Biochemist: The target is a bacterial HD domain-containing protein, possibly just one domain of it, and the site is a mostly helical surface with adjoining loops.

Its sequence is: MSFHHHEVVGAKMVAKRLKALRYDKQVVKDVARLVELHLRFHGYGDGAWTDSAVRRYVTDAGPLLERLHRLTRADCTTRNRRKAQRLRESYDDLERRIADLQEKEELDAVRPDLDGQQIMTILGIRPGPVVGRAYKHLLELRLDRGPVDEETARADLLAWWADQPESTS

The starting design, a 70-residue minibinder, is: MSLKEEFERILKSVREAVEGGDIEGGDEDIERLFELYEKIKKEGGNPEEIVKNPLDFVEVIFLYYKKKNQ

Structure prediction before any mutation:
């Protein structure tokens, strides 16, 4: 077993043992989420976090964000002092980026710039699965570009709609 | 000392070792934690009453194994 696969295997083993101990599904789910997200931090290394990546990190963590910070920082302790310092500095930078976006964009409350009723009205459709797909599309827009005004979101929604099978029926 | 009190004592000790960076000898403590958990469960204990915050237990176990294999 190589070292680059060990973290994934270790996480699966821990989750499996905890499930056997009959922790509820939410605890098991939260553990898997925390492990996945801390690996995402290590996957970026010293690389540039885009604002979109930062928004996705925070949004995916949700209520686990503070615990994720603690877990990832505890994981950055290592016998290689130069590596440990680089990891600490990288995480300090990430937290500064998070704080900046939270201040500018209310990042903890990210949602699409149009709600479900607006989607149905703009597209002329009734409630159904396609509304959910439109919602997810607009959420991706919000994560990619930050807040946009209603006119921009509407234009993007209509462009997306033109490519959907339902728009030609 | 009750099984639950022993569990909490050992968990605290392992957490301090993981955060302090010296985890030598921790394998026995980890296995004792799982053994105690199973004993408490077999005595009819509610799993949610064994650990105040399950994520704290999970974090310690995860960090321990990750650091052990570094």
């Amino acid at each position: 077993m190589s070292f680059h696969h060990h973290e994934v295997v270790g996480a699966k083993m821990v989750a499996k043992r905890l499930k056997a101990l009959r922790y509820d599904k939410q605890v098991v789910k939260d553990v898997a989420r925390l492990v996945e997200l801390h690996l995402r931090f290590h996957g970026y290394g010293d690389g540039a976090w885009t604002d979109s990546a930062v928004r996705r990190y925070v949004t995916d963590a949700g209520p686990l964000l503070e615990r994720l910070h603690r877990l990832t920082r505890a994981d950055c302790t290592t016998r290689n002092r130069r590596k440990a310092q680089r990891l600490r500095e990288s995480y300090d930078d990430l937290e500064r980026r998070i704080a900046d976006l939270q201040e500018k964009e209310e990042l903890d409350a990210v949602r699409p710039d149009l709600d479900g009723q607006q989607i149905m009205t703009i597209l002329g459709i009734r409630p159904g699965p396609v509304v959910g797909r439109a919602y997810k599309h607009l959420l991706e827009l919000r994560l990619d570009r930050g807040p946009v005004d209603e006119e921009t979101a509407r234009a993007d929604l209509l462009a997306w709609w033109a490519d959907q099978p339902e728009s030609t029926s | 000392m009750s099984l639950k009190e022993e569990f909490e004592r050992i968990l605290k000790s392992v957490r301090e070792a993981v955060e302090g960076g010296d985890i030598e000898g921790g394998d026995e403590d980890i296995e004792r934690l799982f053994e105690l958990y199973e004993k408490i469960k077999k005595e009819g204990g509610n799993p949610e009453e064994i650990v105040k915050n399950p994520l704290d237990f999970v974090e310690v176990i995860f960090l321990y194994y990750k650091k052990k294999n570094q």

How do the two meet?

Structural biologist: Every structure and binding outcome here comes from a prediction, not a measurement. The binder's third helix lies along hydrophobic target residues, including Val14, Leu18, Val31 and Leu71, bordered by the charged Glu7, Arg67 and Asp75. Its second helix covers the target's Arg17, Leu21 and Tyr23. Each step changes the binder and is compared with the parent sequence, the best design so far.

Biochemist: What happens with Phe62 to Ile, in the third helix?

Structural biologist: It is predicted to be harmless, but no gain, so the parent sequence stays. Phenylalanine rests against the target's Val35 and His38, while isoleucine reaches Val14 and Leu71 instead. One hydrophobic contact seems able to stand in for another here.

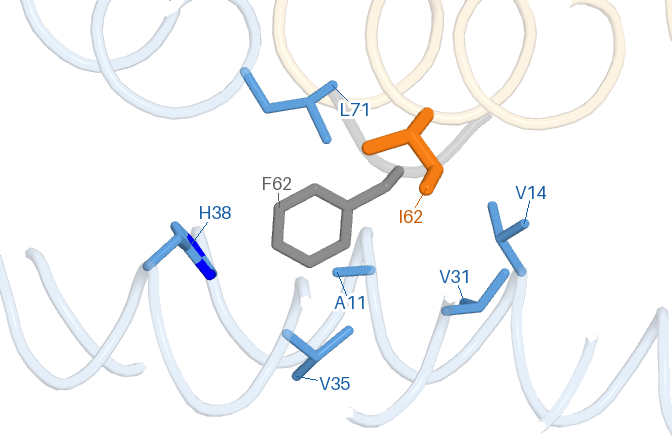
Phe62 to Ile near the target's Val14, Val35, His38 and Leu71, with the old side chain gray, the new one orange and target residues blue. Throughout, dashed lines are the polar contacts of just the one model drawn; the text follows the consensus of the predictions, so the two can differ.

Biochemist: And Lys66 to Arg, one turn along?

Structural biologist: That too is predicted to be harmless, and it is not kept. Both side chains form salt bridges with the target's Glu7 and Asp75. Arginine trades lysine's hydrogen bond to target His38 for packing against it, and preserving the positive charge appears to be enough in this design.

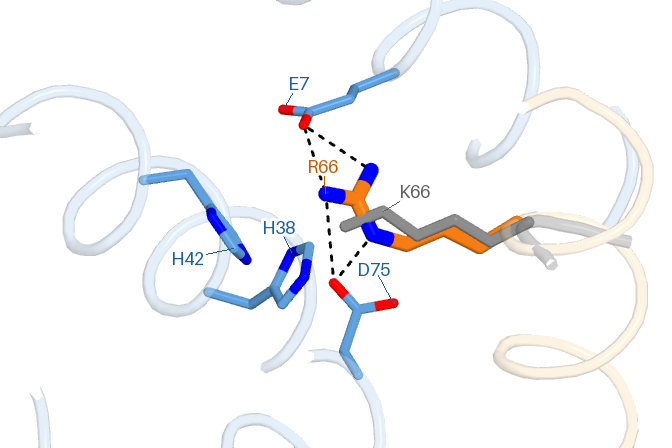
Lys66 to Arg with the target's Glu7, His38 and Asp75.

Biochemist: What about Leu63 to Gln, in the same helix?

Structural biologist: The change is predicted to be very harmful and is dropped. Leucine nestles against the target's Leu71, Ala74 and Asp75, whereas the glutamine variant cannot be placed reliably on the target. Burying a polar amide against that largely nonpolar patch is probably costly.

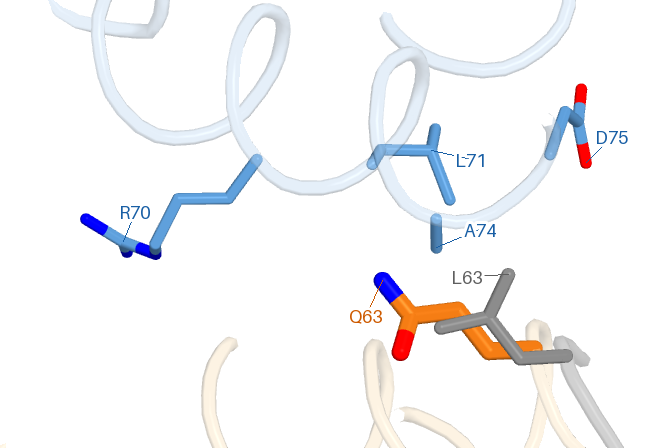
Leu63 to Gln with the target's Leu71, Ala74 and Asp75.

Biochemist: How does Asn69 to Gln fare, in the binder's tail?

Structural biologist: It is predicted to be harmless, leaving the parent sequence in place. Asparagine only grazes the target's His6, and the longer glutamine reaches Val9. A small contact at the fringe seems to count for little.

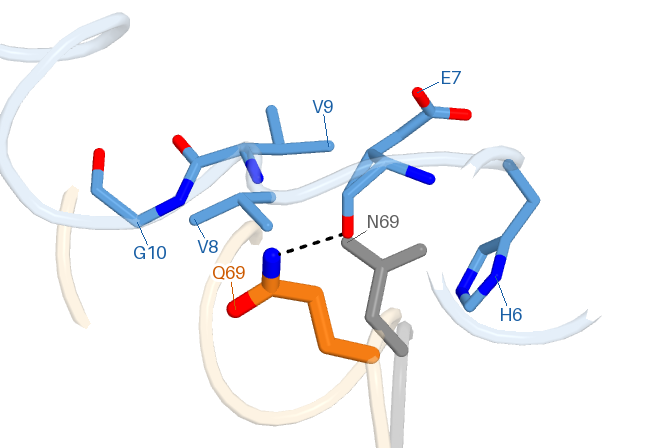
Asn69 to Gln with the target's His6 and Val9.

Biochemist: What of Glu59 to Arg together with Lys66 to Asp, both in the third helix?

Structural biologist: The pair is predicted to be severely harmful and is discarded. Glu59 lies against the target's Leu71 and forms a salt bridge with Arg67, while Lys66 pairs with target Glu7 and Asp75. With both charges reversed, no convincing complex emerges. Each new residue would face its own charge, a likely cause, though this step cannot divide the blame.

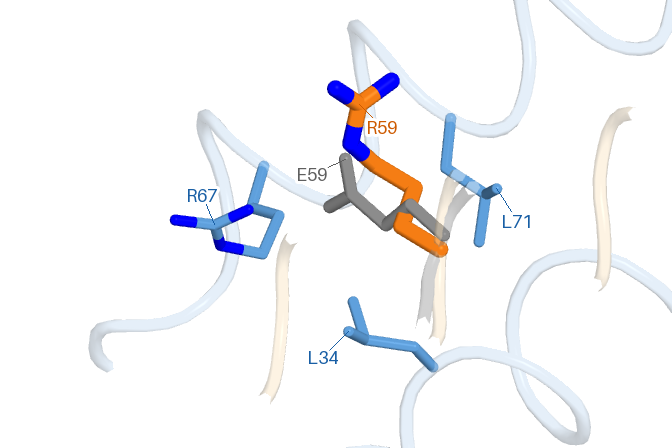
Glu59 to Arg near the target's Leu34, Arg67 and Leu71, with the variant laid onto the earlier design's pose.

Biochemist: And Glu59 to Lys alone?

Structural biologist: This is also predicted to be very harmful, so it is rejected. The model again finds no dependable binding arrangement. Lysine gives up the salt bridge and would bring a positive charge close to the target's Arg67 and nonpolar Leu71, either of which may be unwelcome.

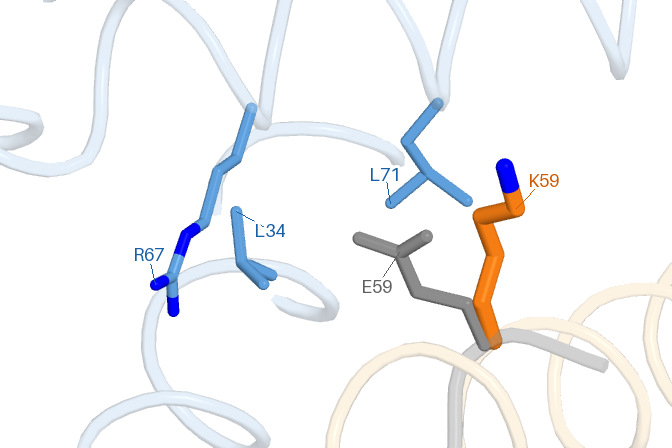
Glu59 to Lys with the target's Leu34, Arg67 and Leu71.

Biochemist: What does Glu59 to Met do?

Structural biologist: It is predicted to be helpful, and Met59 enters the parent sequence. The salt bridge with target Arg67 goes, but the flexible, nonpolar methionine settles against the target's Val31, Leu34 and Leu71. Elsewhere, binder Tyr37 gains a hydrogen bond to target Tyr23. I infer that this spot favors hydrophobic packing, and that lysine's problem is the charge it brings more than the bridge it loses.

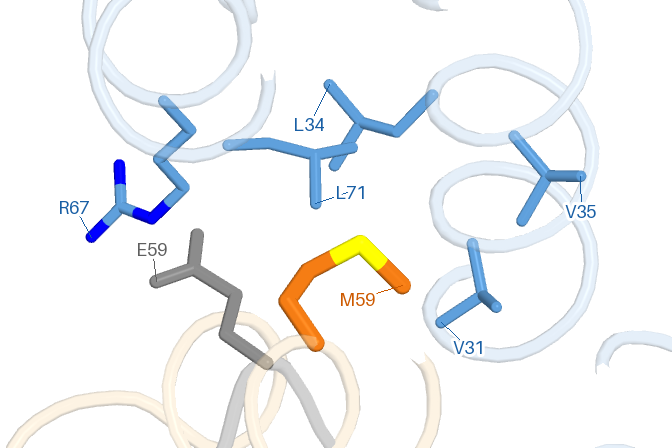
Glu59 to Met with the target's Val31, Leu34, Arg67 and Leu71.

Biochemist: With Met59 present, how does Lys66 to Arg do?

Structural biologist: Here it is predicted to be harmful, and lysine stays. The salt bridges to target Glu7 and Asp75 survive, but the hydrogen bond to His38 goes, and binder Gln70 leaves target His6. That hydrogen bond is also lost in the starting design without penalty, so it cannot be the whole explanation.

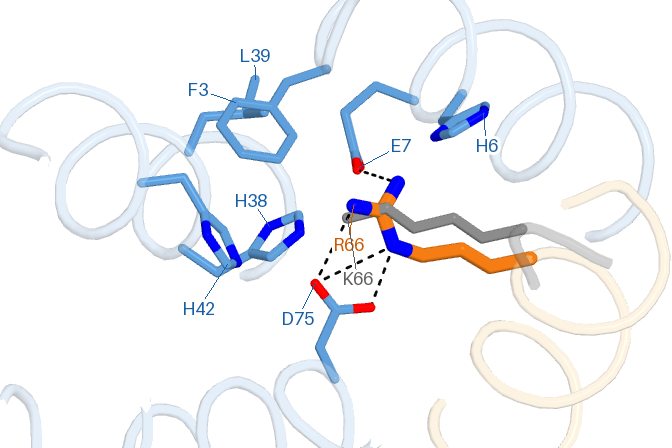
Lys66 to Arg with the target's His6, Glu7, His38 and Asp75.

Biochemist: What about Phe34 to Ala, in the second helix, with Phe62 to Val?

Structural biologist: Together they are predicted to be highly harmful, and neither is kept. Phe34 covers the target's Arg17 and Leu21, and Phe62 now spans target Gly10, Ala11, Val14, Val35 and His38. With smaller side chains, the binder has no trustworthy placement. Lost hydrophobic bulk is the probable reason. Isoleucine's earlier tolerance at 62 casts suspicion on Ala34, but neither change is isolated.

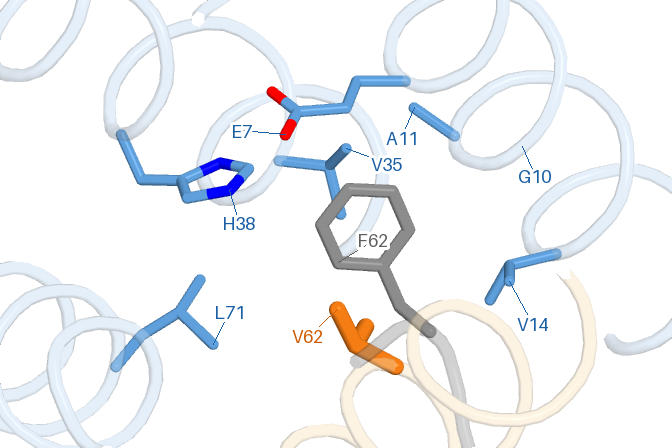
Phe62 to Val with the target's Gly10, Ala11, Val14, Val35 and His38.

Biochemist: And Asp22 to Tyr, in the loop after the first helix?

Structural biologist: The swap is predicted to be harmless, without earning a place. Both residues lean on the target's Arg79, which suggests that this edge position does not require a negative charge. Binder Gln70 loses touch with target His6 here as well, so that loss alone need not hurt.

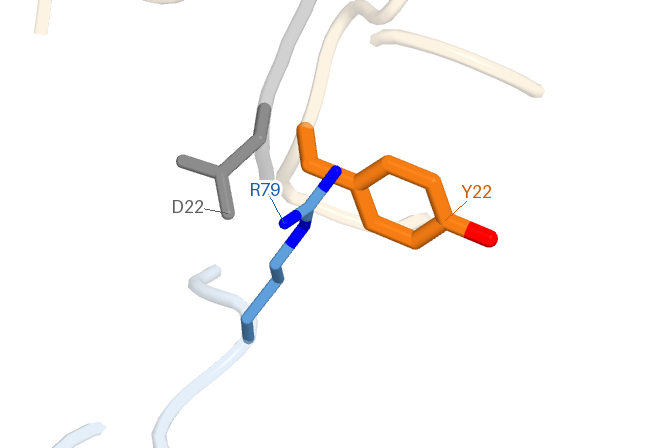
Asp22 to Tyr with the target's Arg79.

Biochemist: How about Val58 to Pro, near the start of the third helix?

Structural biologist: Proline is predicted to be helpful and joins Met59 in the parent sequence. It touches the same target residues as valine, Leu18, Tyr23 and Val31, so its own contacts don't explain the gain. Proline often suits a helix's first turn and may steady the backbone. Binder Ile61 and Asn69 also pick up target Val14 and Val9, respectively, while binder Asp22 and Pro54 lose contacts.

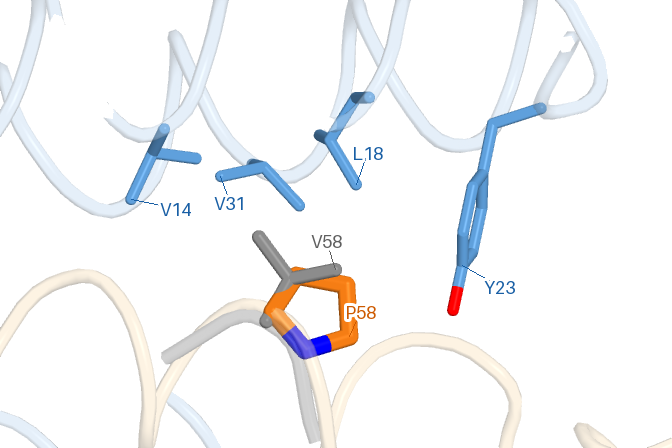
Val58 to Pro with the target's Leu18, Tyr23 and Val31.

Biochemist: What does Lys66 to Arg do alongside Pro58?

Structural biologist: It is predicted to be harmful, so the parent sequence holds. Arginine keeps the salt bridges to target Glu7 and Asp75, but loses lysine's contact with His6 and hydrogen bond to His38. The binder's neighboring Lys67, Asn69 and Gln70 shed contacts too. Perhaps the bulkier tip unsettles this end of the binder, at a cost that depends on the surrounding sequence.

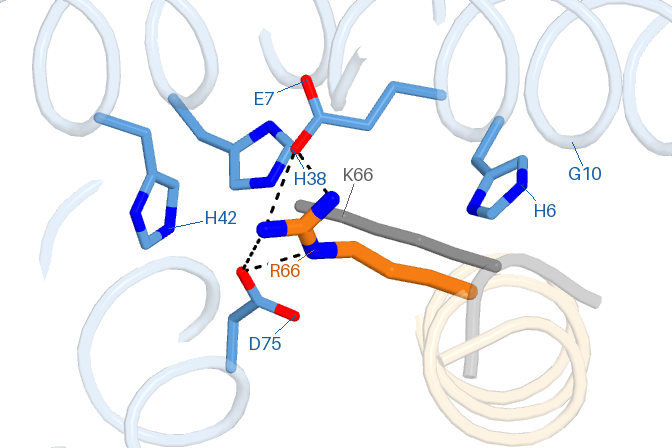
Lys66 to Arg with the target's His6, Glu7, His38 and Asp75.

Biochemist: And Asn53 to Tyr, in the loop before the third helix, combined with Phe62 to Tyr?

Structural biologist: The combination is predicted to be helpful, and both are carried forward. Asn53 hydrogen-bonds to the target's Arg67, whereas Tyr53 lies against Arg70, and nearby binder Leu55 shifts from target Val27 and Asp30 to Ala74. Tyr62 retains phenylalanine's packing and adds a hydrogen bond to target His38. Either could contribute, and this step does not separate them.

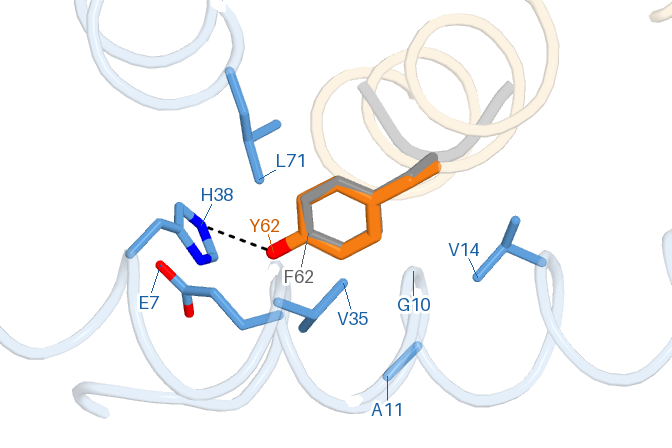
Phe62 to Tyr with the target's Gly10, Ala11, Val14, Val35, His38 and Leu71.

Biochemist: What happens with Gly21 to Glu, just after the first helix?

Structural biologist: That is predicted to be harmful and is left behind. Glycine merely brushes the target's Thr77, and glutamate brushes Arg79 without forming a salt bridge. These contacts explain little. The loop may need a backbone shape that glycine adopts more easily.

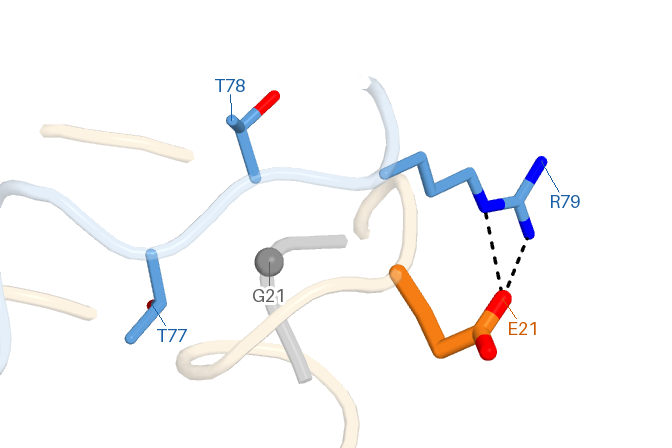
Gly21 to Glu with the target's Thr77, Thr78 and Arg79.

Biochemist: What if the change is Tyr53 back to Asn?

Structural biologist: Reverting is predicted to be harmful, so tyrosine remains. The ring's contact with target Arg70 gives way to asparagine against Arg67, and binder Leu55 returns from target Ala74 to Val27 and Asp30. This shows that Tyr53 contributes in the model, perhaps by positioning the loop. Whether Tyr62 helps on its own remains open.

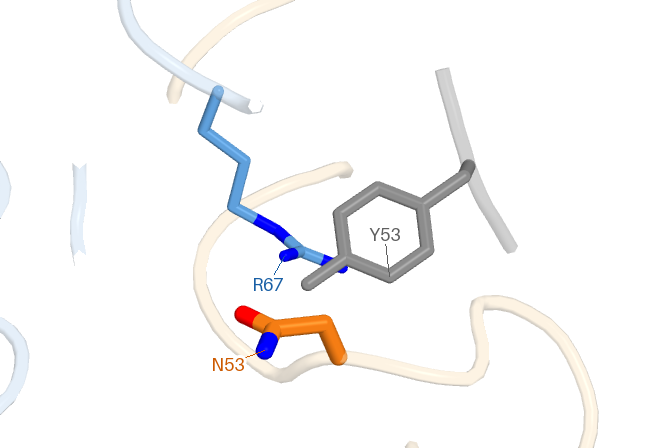
Tyr53 to Asn near the target's Arg67, with the old binder laid onto the new pose.

Biochemist: How do Tyr65 to Phe and Lys66 to Arg fare together, late in the third helix?

Structural biologist: They are predicted to be harmful, and both are set aside. Tyr65 touches the target's Met13 and hydrogen-bonds to Arg17, while phenylalanine, lacking the hydroxyl, makes no lasting contact. Arg66 keeps both salt bridges but packs less against target His6 and Glu7. Since arginine alone is unfavorable in recent parent sequences, the hydroxyl's worth is uncertain.

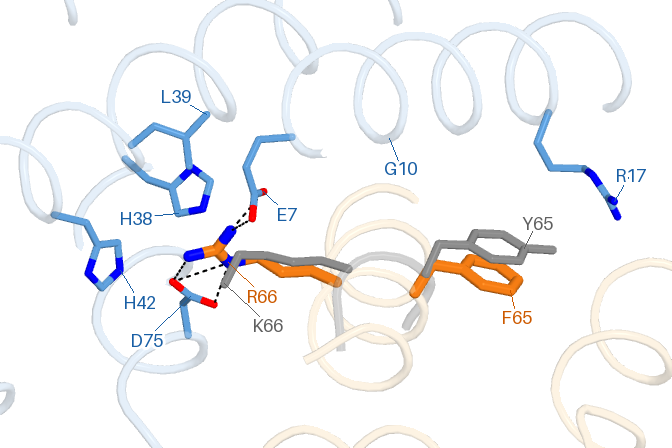
Tyr65 to Phe and Lys66 to Arg with the target's Glu7, Arg17, His38 and Asp75.

Biochemist: And Val60 to Tyr, in that same helix?

Structural biologist: The change is predicted to be harmful and is not adopted. Valine has no persistent contact with the target, and tyrosine reaches its Leu71 and Ala74. However, binder Tyr37 and Glu48 lose their hydrogen bonds to target Tyr23, and binder Tyr53 moves from target Arg70 to Arg67. The added bulk may nudge the binder out of a better fit.

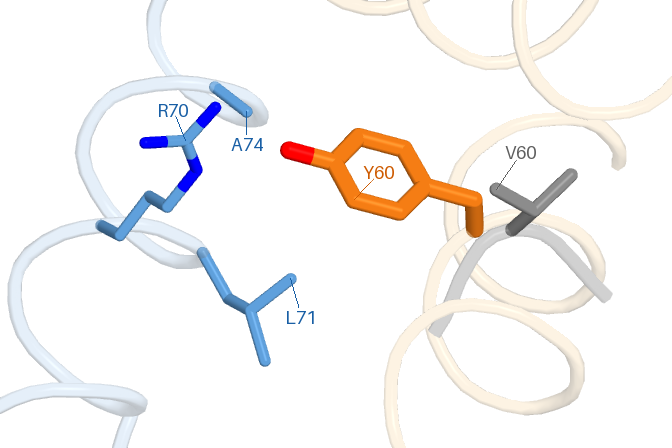
Val60 to Tyr with the target's Arg70, Leu71 and Ala74.

Biochemist: Which design comes out best overall?

Structural biologist: The one carrying Asn53 to Tyr, Val58 to Pro, Glu59 to Met and Phe62 to Tyr. It is predicted to be far better than the start, with a confidently modelled interface.

Its sequence is: MSLKEEFERILKSVREAVEGGDIEGGDEDIERLFELYEKIKKEGGNPEEIVKYPLDFPMVIYLYYKKKNQ

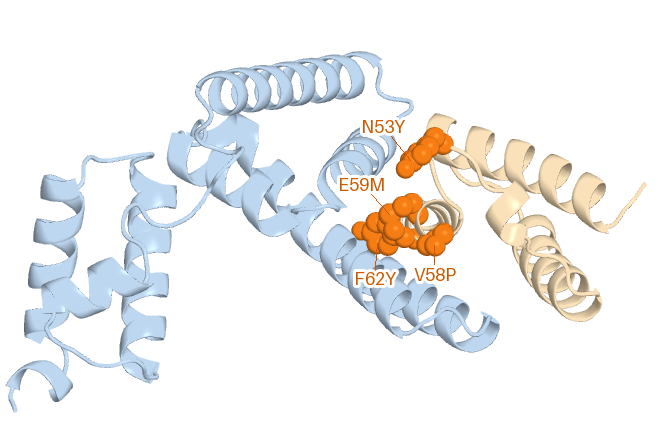
The whole final complex, with the target pale blue, the binder pale orange and side chains that differ from the start as orange spheres.

Biochemist: So what does this target want from a binder?

Structural biologist: The predictions favor a helix with a hydrophobic center: proline at 58 against target Leu18, Tyr23 and Val31, methionine at 59 against Val31, Leu34 and Leu71, and leucine at 63 against Leu71 and Ala74. Position 62 suits a sizeable, largely nonpolar side chain near target Val14 and His38.

Around that center, they favor lysine at 66 between target Glu7 and Asp75, tyrosine at 53 against target Arg70, and glycine at 21. Binder Phe34 and Tyr65 flank target Arg17 and look worth keeping, though neither is changed alone. Positions 22 and 69 appear more forgiving.

The predictions argue against a positive charge at 59, a polar residue like glutamine at 63, shrinking 34 and 62 together, and a bulky ring at 60. Even arginine at 66, which keeps the charge, is at best neutral.